Designing a minibinder against an Rha family transcriptional regulator

The surface covered by the binder lay mostly on helices of an Rha family transcriptional regulator from Enterobacterales. It was a hydrophobic patch, bordered by a histidine-bearing loop and a charged stretch of helix.

Target sequence: MKHLIKIANGQPVVSSKVVADEFGREHKNLMQNLRSLIDSGHLGELDFKPSSYTDRQNKNQPCYELTERGFLIAMPFIGGDKARDGQVRLVDSFIAYREKAKREAAIQAERDLARVEYRPMTNAIKISKEEPETGIQLQCA

Starting binder, 83 residues: EEEDEEDEEEEEERRRRRERREFYRYAYEQLYEQLEYLKHRIKKAPPGSEERKRLKRLYKNAKAYAKFFYKRFKRELELEENQ

A model of the two together, with the target as the first chain:
Amino acid sequence: MKHLIKIANGQPVVSSKVVADEFGREHKNLMQNLRSLIDSGHLGELDFKPSSYTDRQNKNQPCYELTERGFLIAMPFIGGDKARDGQVRLVDSFIAYREKAKREAAIQAERDLARVEYRPMTNAIKISKEEPETGIQLQCA
Amino acid sequence: EEEDEEDEEEEEERRRRRERREFYRYAYEQLYEQLEYLKHRIKKAPPGSEERKRLKRLYKNAKAYAKFFYKRFKRELELEENQ
Repeated sequence: MKHLIKIANGQPVVSSKVVADEFGREHKNLMQNLRSLIDSGHLGELDFKPSSYTDRQNKNQPCYELTERGFLIAMPFIGGDKARDGQVRLVDSFIAYREKAKREAAIQAERDLARVEYRPMTNAIKISKEEPETGIQLQCA
Repeated sequence: EEEDEEDEEEEEERRRRRERREFYRYAYEQLYEQLEYLKHRIKKAPPGSEERKRLKRLYKNAKAYAKFFYKRFKRELELEENQ
């Protein structure tokens, strides 16, 4: 499976180069469209980040990293002869990230509650106290 | 042990459906705002101009994406309600 998105500052992003390749659009033309959306304010500061990539000639070239919202806003402007397939692949990639992030958060919450339940039980055994210490933390176990 | 694996698979599938539904809803909302923006731009563009023609193509494309996400959102919602 291709890894079409990456994580930047804790959120999924896709580079404009990847978008262009998946949609069958020349990256130069996509950059022009993205610049227009930025200049008009349609893409806000939280929708994109200037970035770069290394081309086949080992030269540094500019691109944008688009967030989930940035990609969705830009999508009707992208074009390209593979746009339908590119859209499906990138949408599926963003959905998969959402699923993974939610699953990891649920697993971590279960582990956090298990640690809390263990620690109060250990202390309670020593003291033999009356009150339920971990009522709310026990809910997730 | 196979029953535990089947339960985990079912929970994963329910999670995938919820995330697809939420993504499709969010995508539709973003594209709907795009359609309103494009309608305003088209109205301001001179009749017969290349600008207006370009905006109408973008509107048609955005509308197709919006319909696609709306239909998938409704399909996921119906599947969840039948569970």

The patch comprised target L72, I73, M75, P76, F77, V91, F94 and I95. The binder's first helix ran across it, from target R103 to H42, while its second helix lay over target M75, P76 and F77. No assay was involved: every structure and outcome here was computed. Each round applied replacements to the baseline, the best binder up to that point.

Round 1 tried R16K+E19A. Binder R16 had packed against target E99, and binder E19 against target R98, E99 and K102. The variant was predicted to gain affinity, and it became the baseline. Both new residues kept those neighbours, but the pose shifted: binder E22 formed a salt bridge with target K102, and binder R18 approached the same lysine. Smaller side chains may have let the helix settle differently, though neither replacement was tested alone.

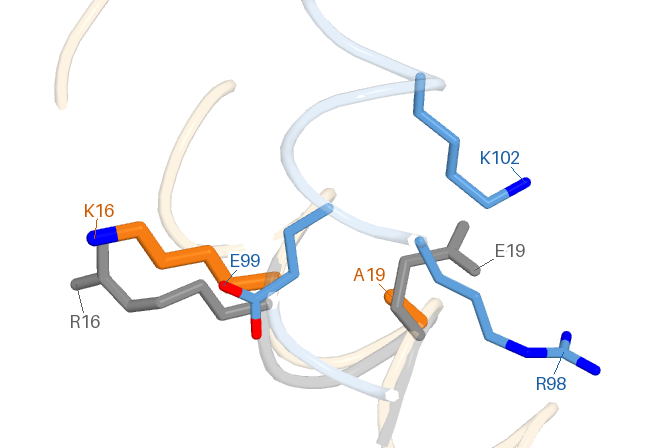
R16K+E19A beside target R98, E99 and K102, with old side chains gray, new ones orange and target residues blue. Throughout, dashed lines are the polar contacts of just the one model drawn; some don't hold up in repeat predictions, and the text doesn't count them.

Round 2 tried R20L+F23Y. Binder R20 had touched target I95, while binder F23 sat among target E68, L72, V91, F94, I95 and R98. The pair left a far weaker binder in the prediction. No reliable pose emerged, so a cost for burying tyrosine's hydroxyl in this largely nonpolar pocket was only an inference.

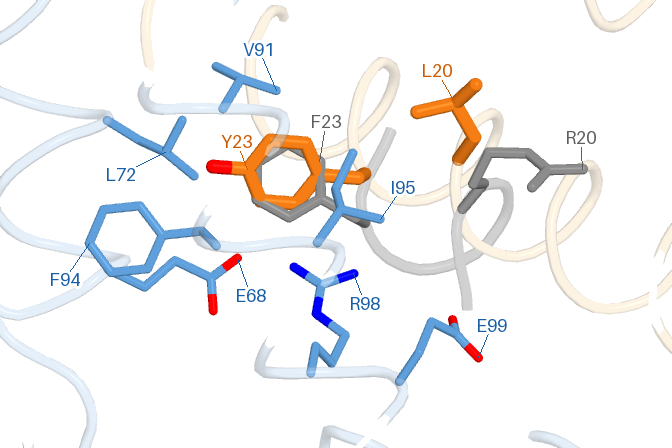
R20L+F23Y near target L72, V91, F94 and I95.

Round 3 introduced L31I+Y65S. Both binder residues had rested on target P76, and the tyrosine also reached target M75 and Q87. Contact with the target was expected to weaken greatly. The binder could not be placed with confidence. Serine probably gave up the ring's broad packing, and isoleucine's branching may have fitted less well.

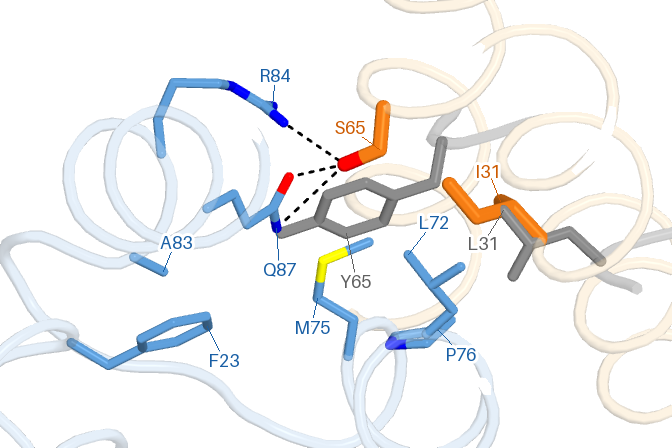
L31I+Y65S near target M75, P76 and Q87.

Round 4 tested A27D+L31Y, at binder positions that had packed against target L72 and P76, respectively. In this binder, the pair sharply reduced predicted binding. The pose was uncertain, but aspartate would have put a charge against leucine, and tyrosine may have crowded the proline.

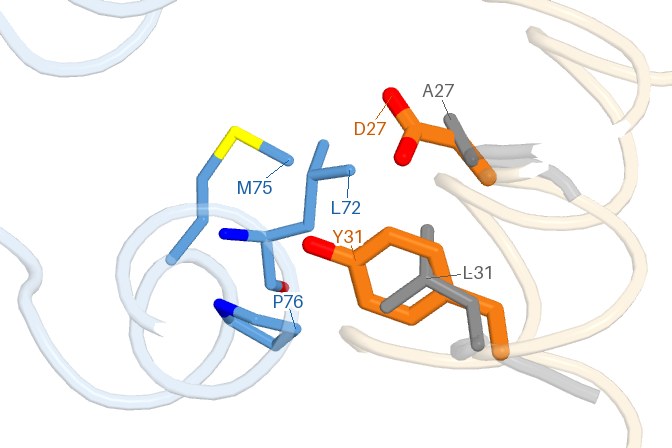
A27D+L31Y laid onto the baseline pose, with target L72, M75 and P76.

Round 5 combined F23Y+Y26D. Binder F23 had filled the pocket, and Y26, one helical turn along, had covered target R69 and L72. According to the structural model, binding decreased greatly, and no dependable arrangement was found. Aspartate could in principle pair with arginine, but losing one ring and adding a hydroxyl to the other plausibly cost more.

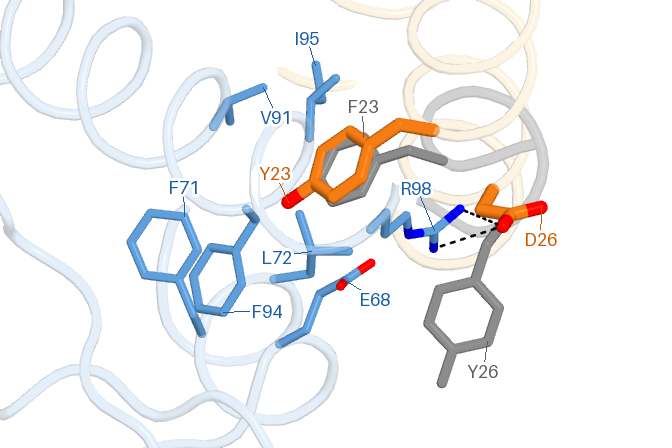
F23Y+Y26D near target E68, L72, F94 and R98.

Round 6 tried A27V+Q30R. Binder A27 had lain against target L72, and binder Q30 had hydrogen-bonded to target R69. With these introduced, computed affinity fell steeply. There was no trustworthy pose to inspect. Valine may have been too bulky for the alanine's space, and the new arginine may have repelled the target's.

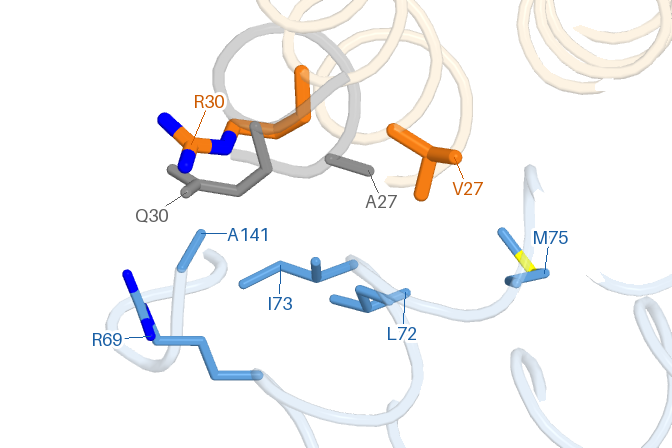
A27V+Q30R near target R69, L72 and I73.

Round 7 tested E8T+L31E. Binder E8 had no steady partner, whereas binder L31 touched target P76. The variant was predicted to lose much affinity, and its placement was unresolved. Burying a carboxylate against proline, away from water, seemed the likelier cause.

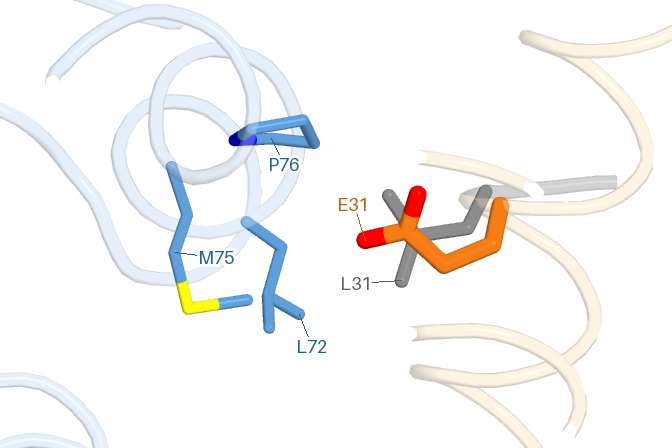
L31E laid onto the baseline pose, with target L72, M75 and P76.

Round 8 introduced Y26F+R41L. Binder Y26 had packed against target R69 and L72, while binder R41 grazed target H42. The replacements left the modelled binder far weaker. Phenylalanine kept both neighbours and added target E68, leucine brushed target S40 and H42, and binder A19 lost target K102. These modest changes did not explain so large a drop.

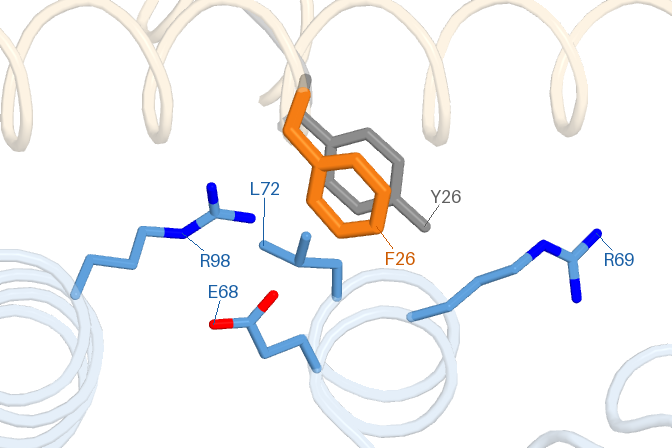
Y26F beside target E68, R69, L72 and R98.

Round 9 tried Q30Y+Y37A. Binder Q30 had hydrogen-bonded to target R69, and binder Y37 had leaned on target H42. Contact was expected to weaken severely once the pair was applied. No convincing complex resulted, perhaps because a fitted polar contact and the ring covering the loop were removed together.

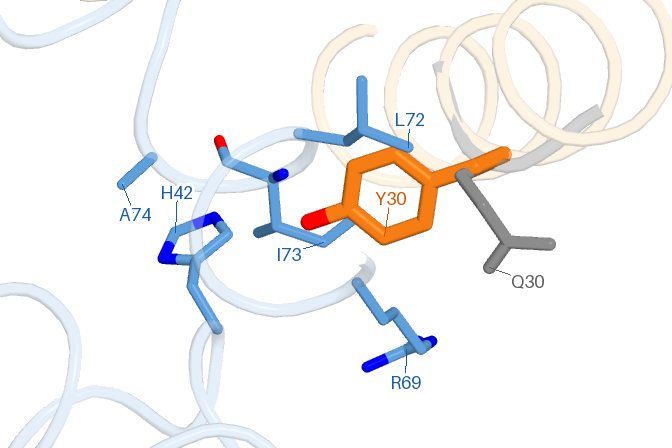
Q30Y laid onto the baseline pose, with target H42, R69, L72 and I73.

Round 10 tested R20I+Y65I. Binder R20 had contacted target I95, and binder Y65 had spanned target M75, P76 and Q87. The two isoleucines greatly reduced computed binding and left the pose in doubt. Hydrophobicity alone apparently did not suffice, and isoleucine may have lacked the reach of either original side chain.

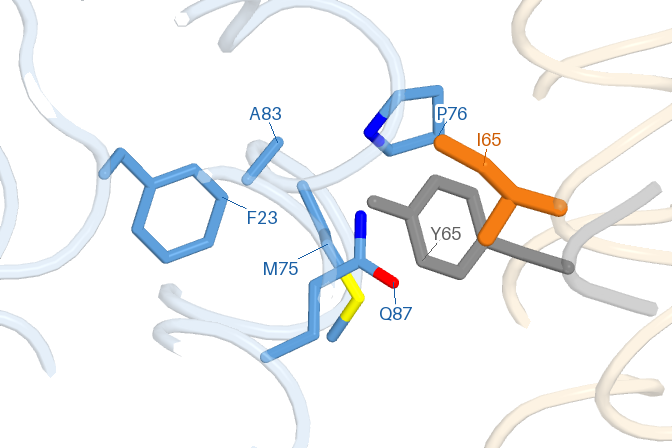
Y65I near target M75, P76 and Q87.

Round 11 combined E12K+Y65R. Binder E12 had no stable contact in this baseline, and binder Y65 lay on target M75, P76 and Q87. According to the model, binding decreased, though less drastically than in round 10. The pose shifted, lysine skimmed target E99, and arginine packed against target M75 and P76 while hydrogen-bonding to Q87. Its long chain and flat tip may have partly imitated tyrosine.

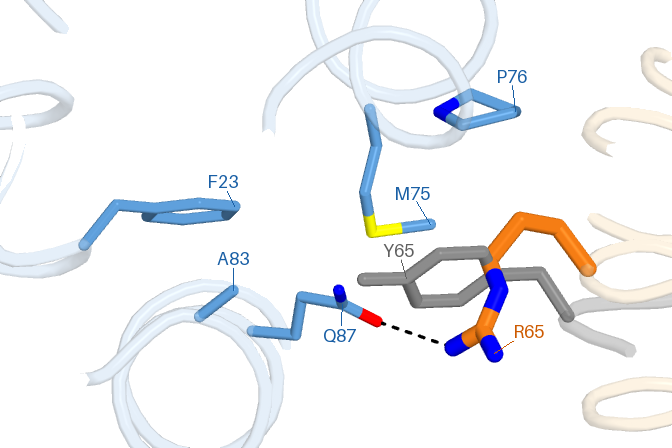
Y65R beside target M75, P76 and Q87.

Round 12 tried Q30F+Q34V. These binder glutamines had hydrogen-bonded to target R69 and the backbone of target I73, respectively. With both replaced, predicted affinity fell sharply, and the binder found no clear placement. Neither new side chain could form those bonds, which probably outweighed any added hydrophobic packing.

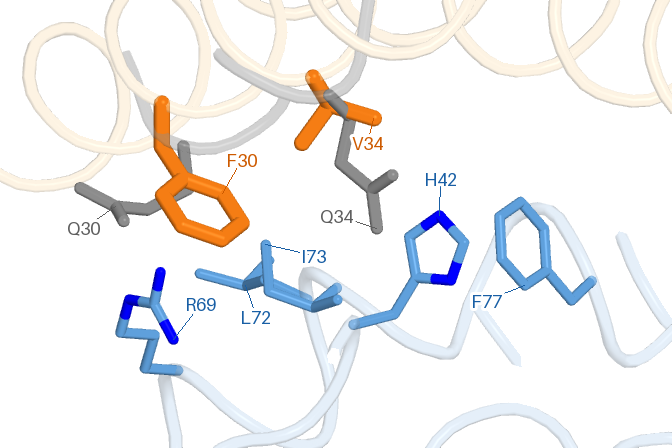
Q30F+Q34V laid onto the baseline pose, with target H42, R69 and I73.

Round 13 introduced R20A+F23W. Binder R20 had touched target I95, at the edge of the pocket holding binder F23. The variant was predicted to lose a great deal of affinity. Alanine still touched target I95, and tryptophan stayed in the pocket, hydrogen-bonding to target E68. However, binder A19 lost target K102 and binder Y26 lost target R69, suggesting that the larger ring may have disturbed nearby packing.

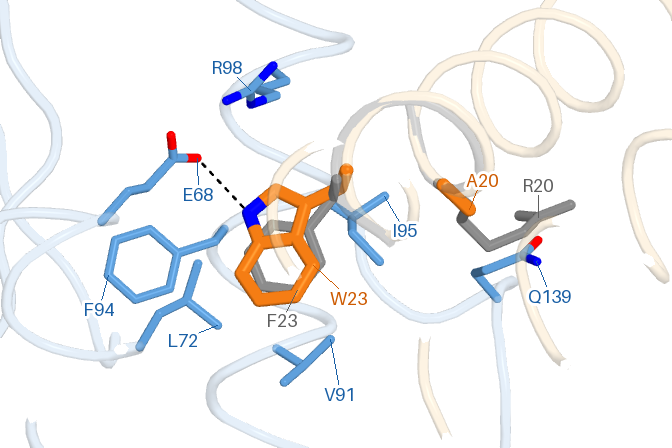
R20A+F23W beside target E68, L72, F94 and I95.

Round 14 tested E8N+F69E. Binder E8 had made no lasting contact, while binder F69 covered target L72, M75 and V91. The pair left a much weaker predicted binder with no settled pose. Trading an aromatic ring for a charge against nonpolar side chains was the probable cost.

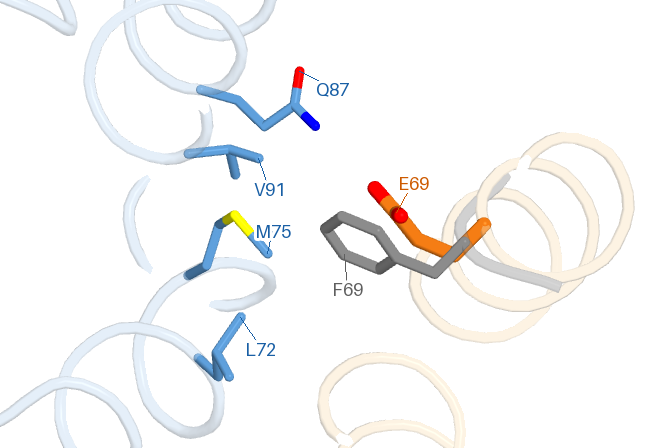
F69E laid onto the baseline pose, with target L72, M75, Q87 and V91.

Round 15 tried E11R+R15I. Binder E11 had lacked a steady partner, and binder R15 had packed against target K102. Contact was expected to strengthen, and the variant became the baseline, with R16K+E19A retained. Binder R11 formed a salt bridge with target E110, and binder I15 packed along target E99, K102 and R103. Farther off, binder L38 reached target F77 and binder Y65 hydrogen-bonded to target Q87, while the charge of binder R18 no longer lay close to target K102. The pair probably matched the local charges better, with isoleucine using the hydrocarbon stems of the target's charged residues.

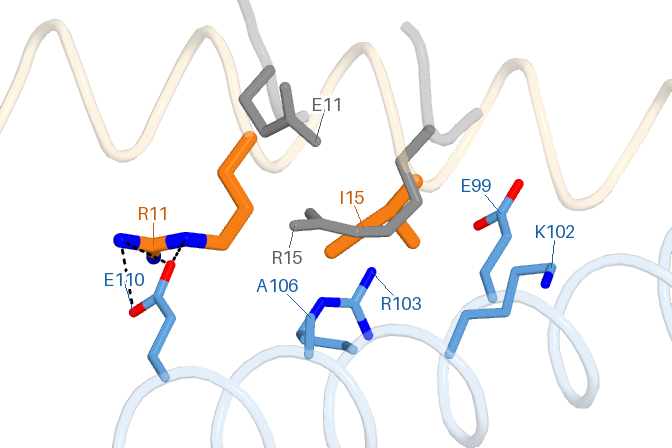
E11R+R15I beside target E99, K102, R103 and E110.

Round 16 combined F23Y+Y24H. Binder F23 had occupied its pocket, and binder Y24 had rested on target I95. In this binder, the pair greatly reduced modelled binding. Tyrosine kept the pocket contacts, but histidine only grazed target I95. A buried hydroxyl, thinner packing, or both could have been responsible.

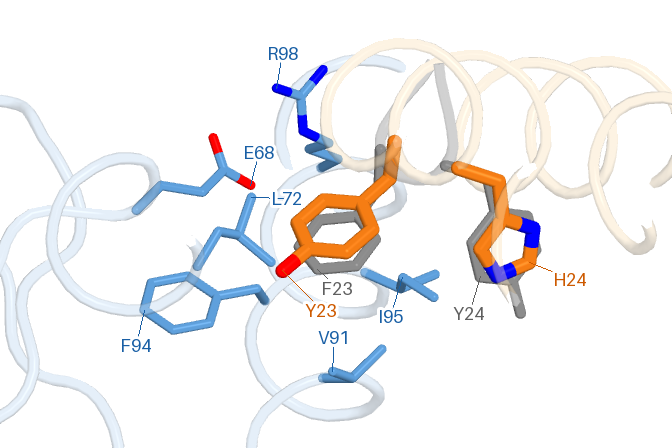
F23Y+Y24H beside target L72, V91, F94 and I95.

Round 17 tested Y26M+F69L. Binder Y26 had contacted target R69 and L72, and binder F69 target M75. According to the structural model, binding decreased steeply. The pose was unreliable, but the result hinted that aliphatic side chains could not stand in for one or both rings.

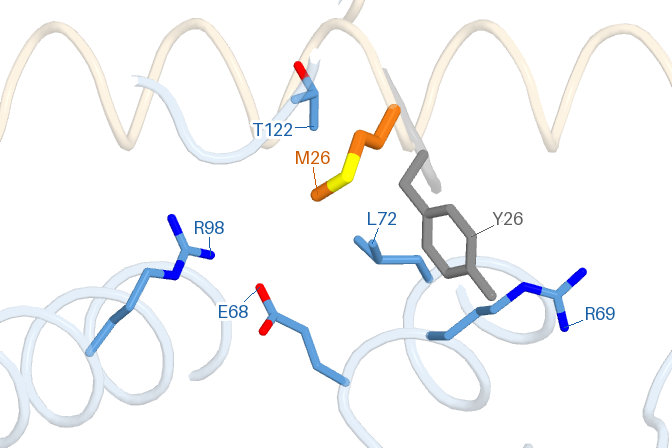
Y26M near target E68, R69, L72 and R98.

Round 18 introduced R11K+F23Y. Binder R11 had paired with target E110, and binder F23 had sat in the pocket beside target L72. With these introduced, computed affinity fell far below the baseline. Lysine preserved the salt bridge, but tyrosine lost target L72 and binder I15 lost target K102. Every variant containing F23Y fared far worse, which implicated the hydroxyl, although that replacement was never isolated.

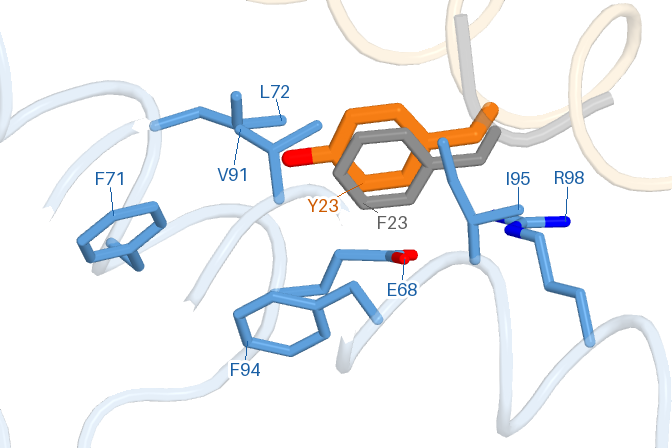
F23Y beside target E68, L72, V91, F94 and I95.

The best design came from round 15. It carried E11R+R15I+R16K+E19A and was predicted to bind far better than the start, with a confidently modelled interface.

Final binder: EEEDEEDEEEREERIKRRARREFYRYAYEQLYEQLEYLKHRIKKAPPGSEERKRLKRLYKNAKAYAKFFYKRFKRELELEENQ

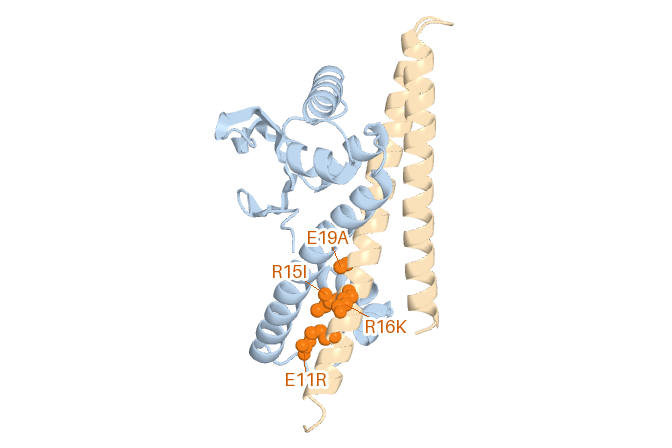
The final complex, with the target pale blue, the binder pale orange and side chains that differ from the start as orange spheres.

For this target, the predictions favored a closely fitted hydrophobic centre on the binder: phenylalanine at 23, a small alanine at 27, leucine at 31, and the original aromatic rings at 24, 26, 65 and 69. Beside it, they favored keeping binder Q30 and Q34 as hydrogen-bonding partners and Y37 against the target's loop. Because replacements came in pairs, these preferences remained inferences. The changes to avoid were charges on the hydrophobic patch, a hydroxyl or extra bulk at binder position 23, and the loss of rings or glutamine hydrogen bonds. The predicted gains came opposite the target's charged helix, where the favored binder had a positive residue at 11 facing target E110, a nonpolar one at 15, lysine at 16, a small residue at 19, and its existing glutamate at 22 paired with target K102.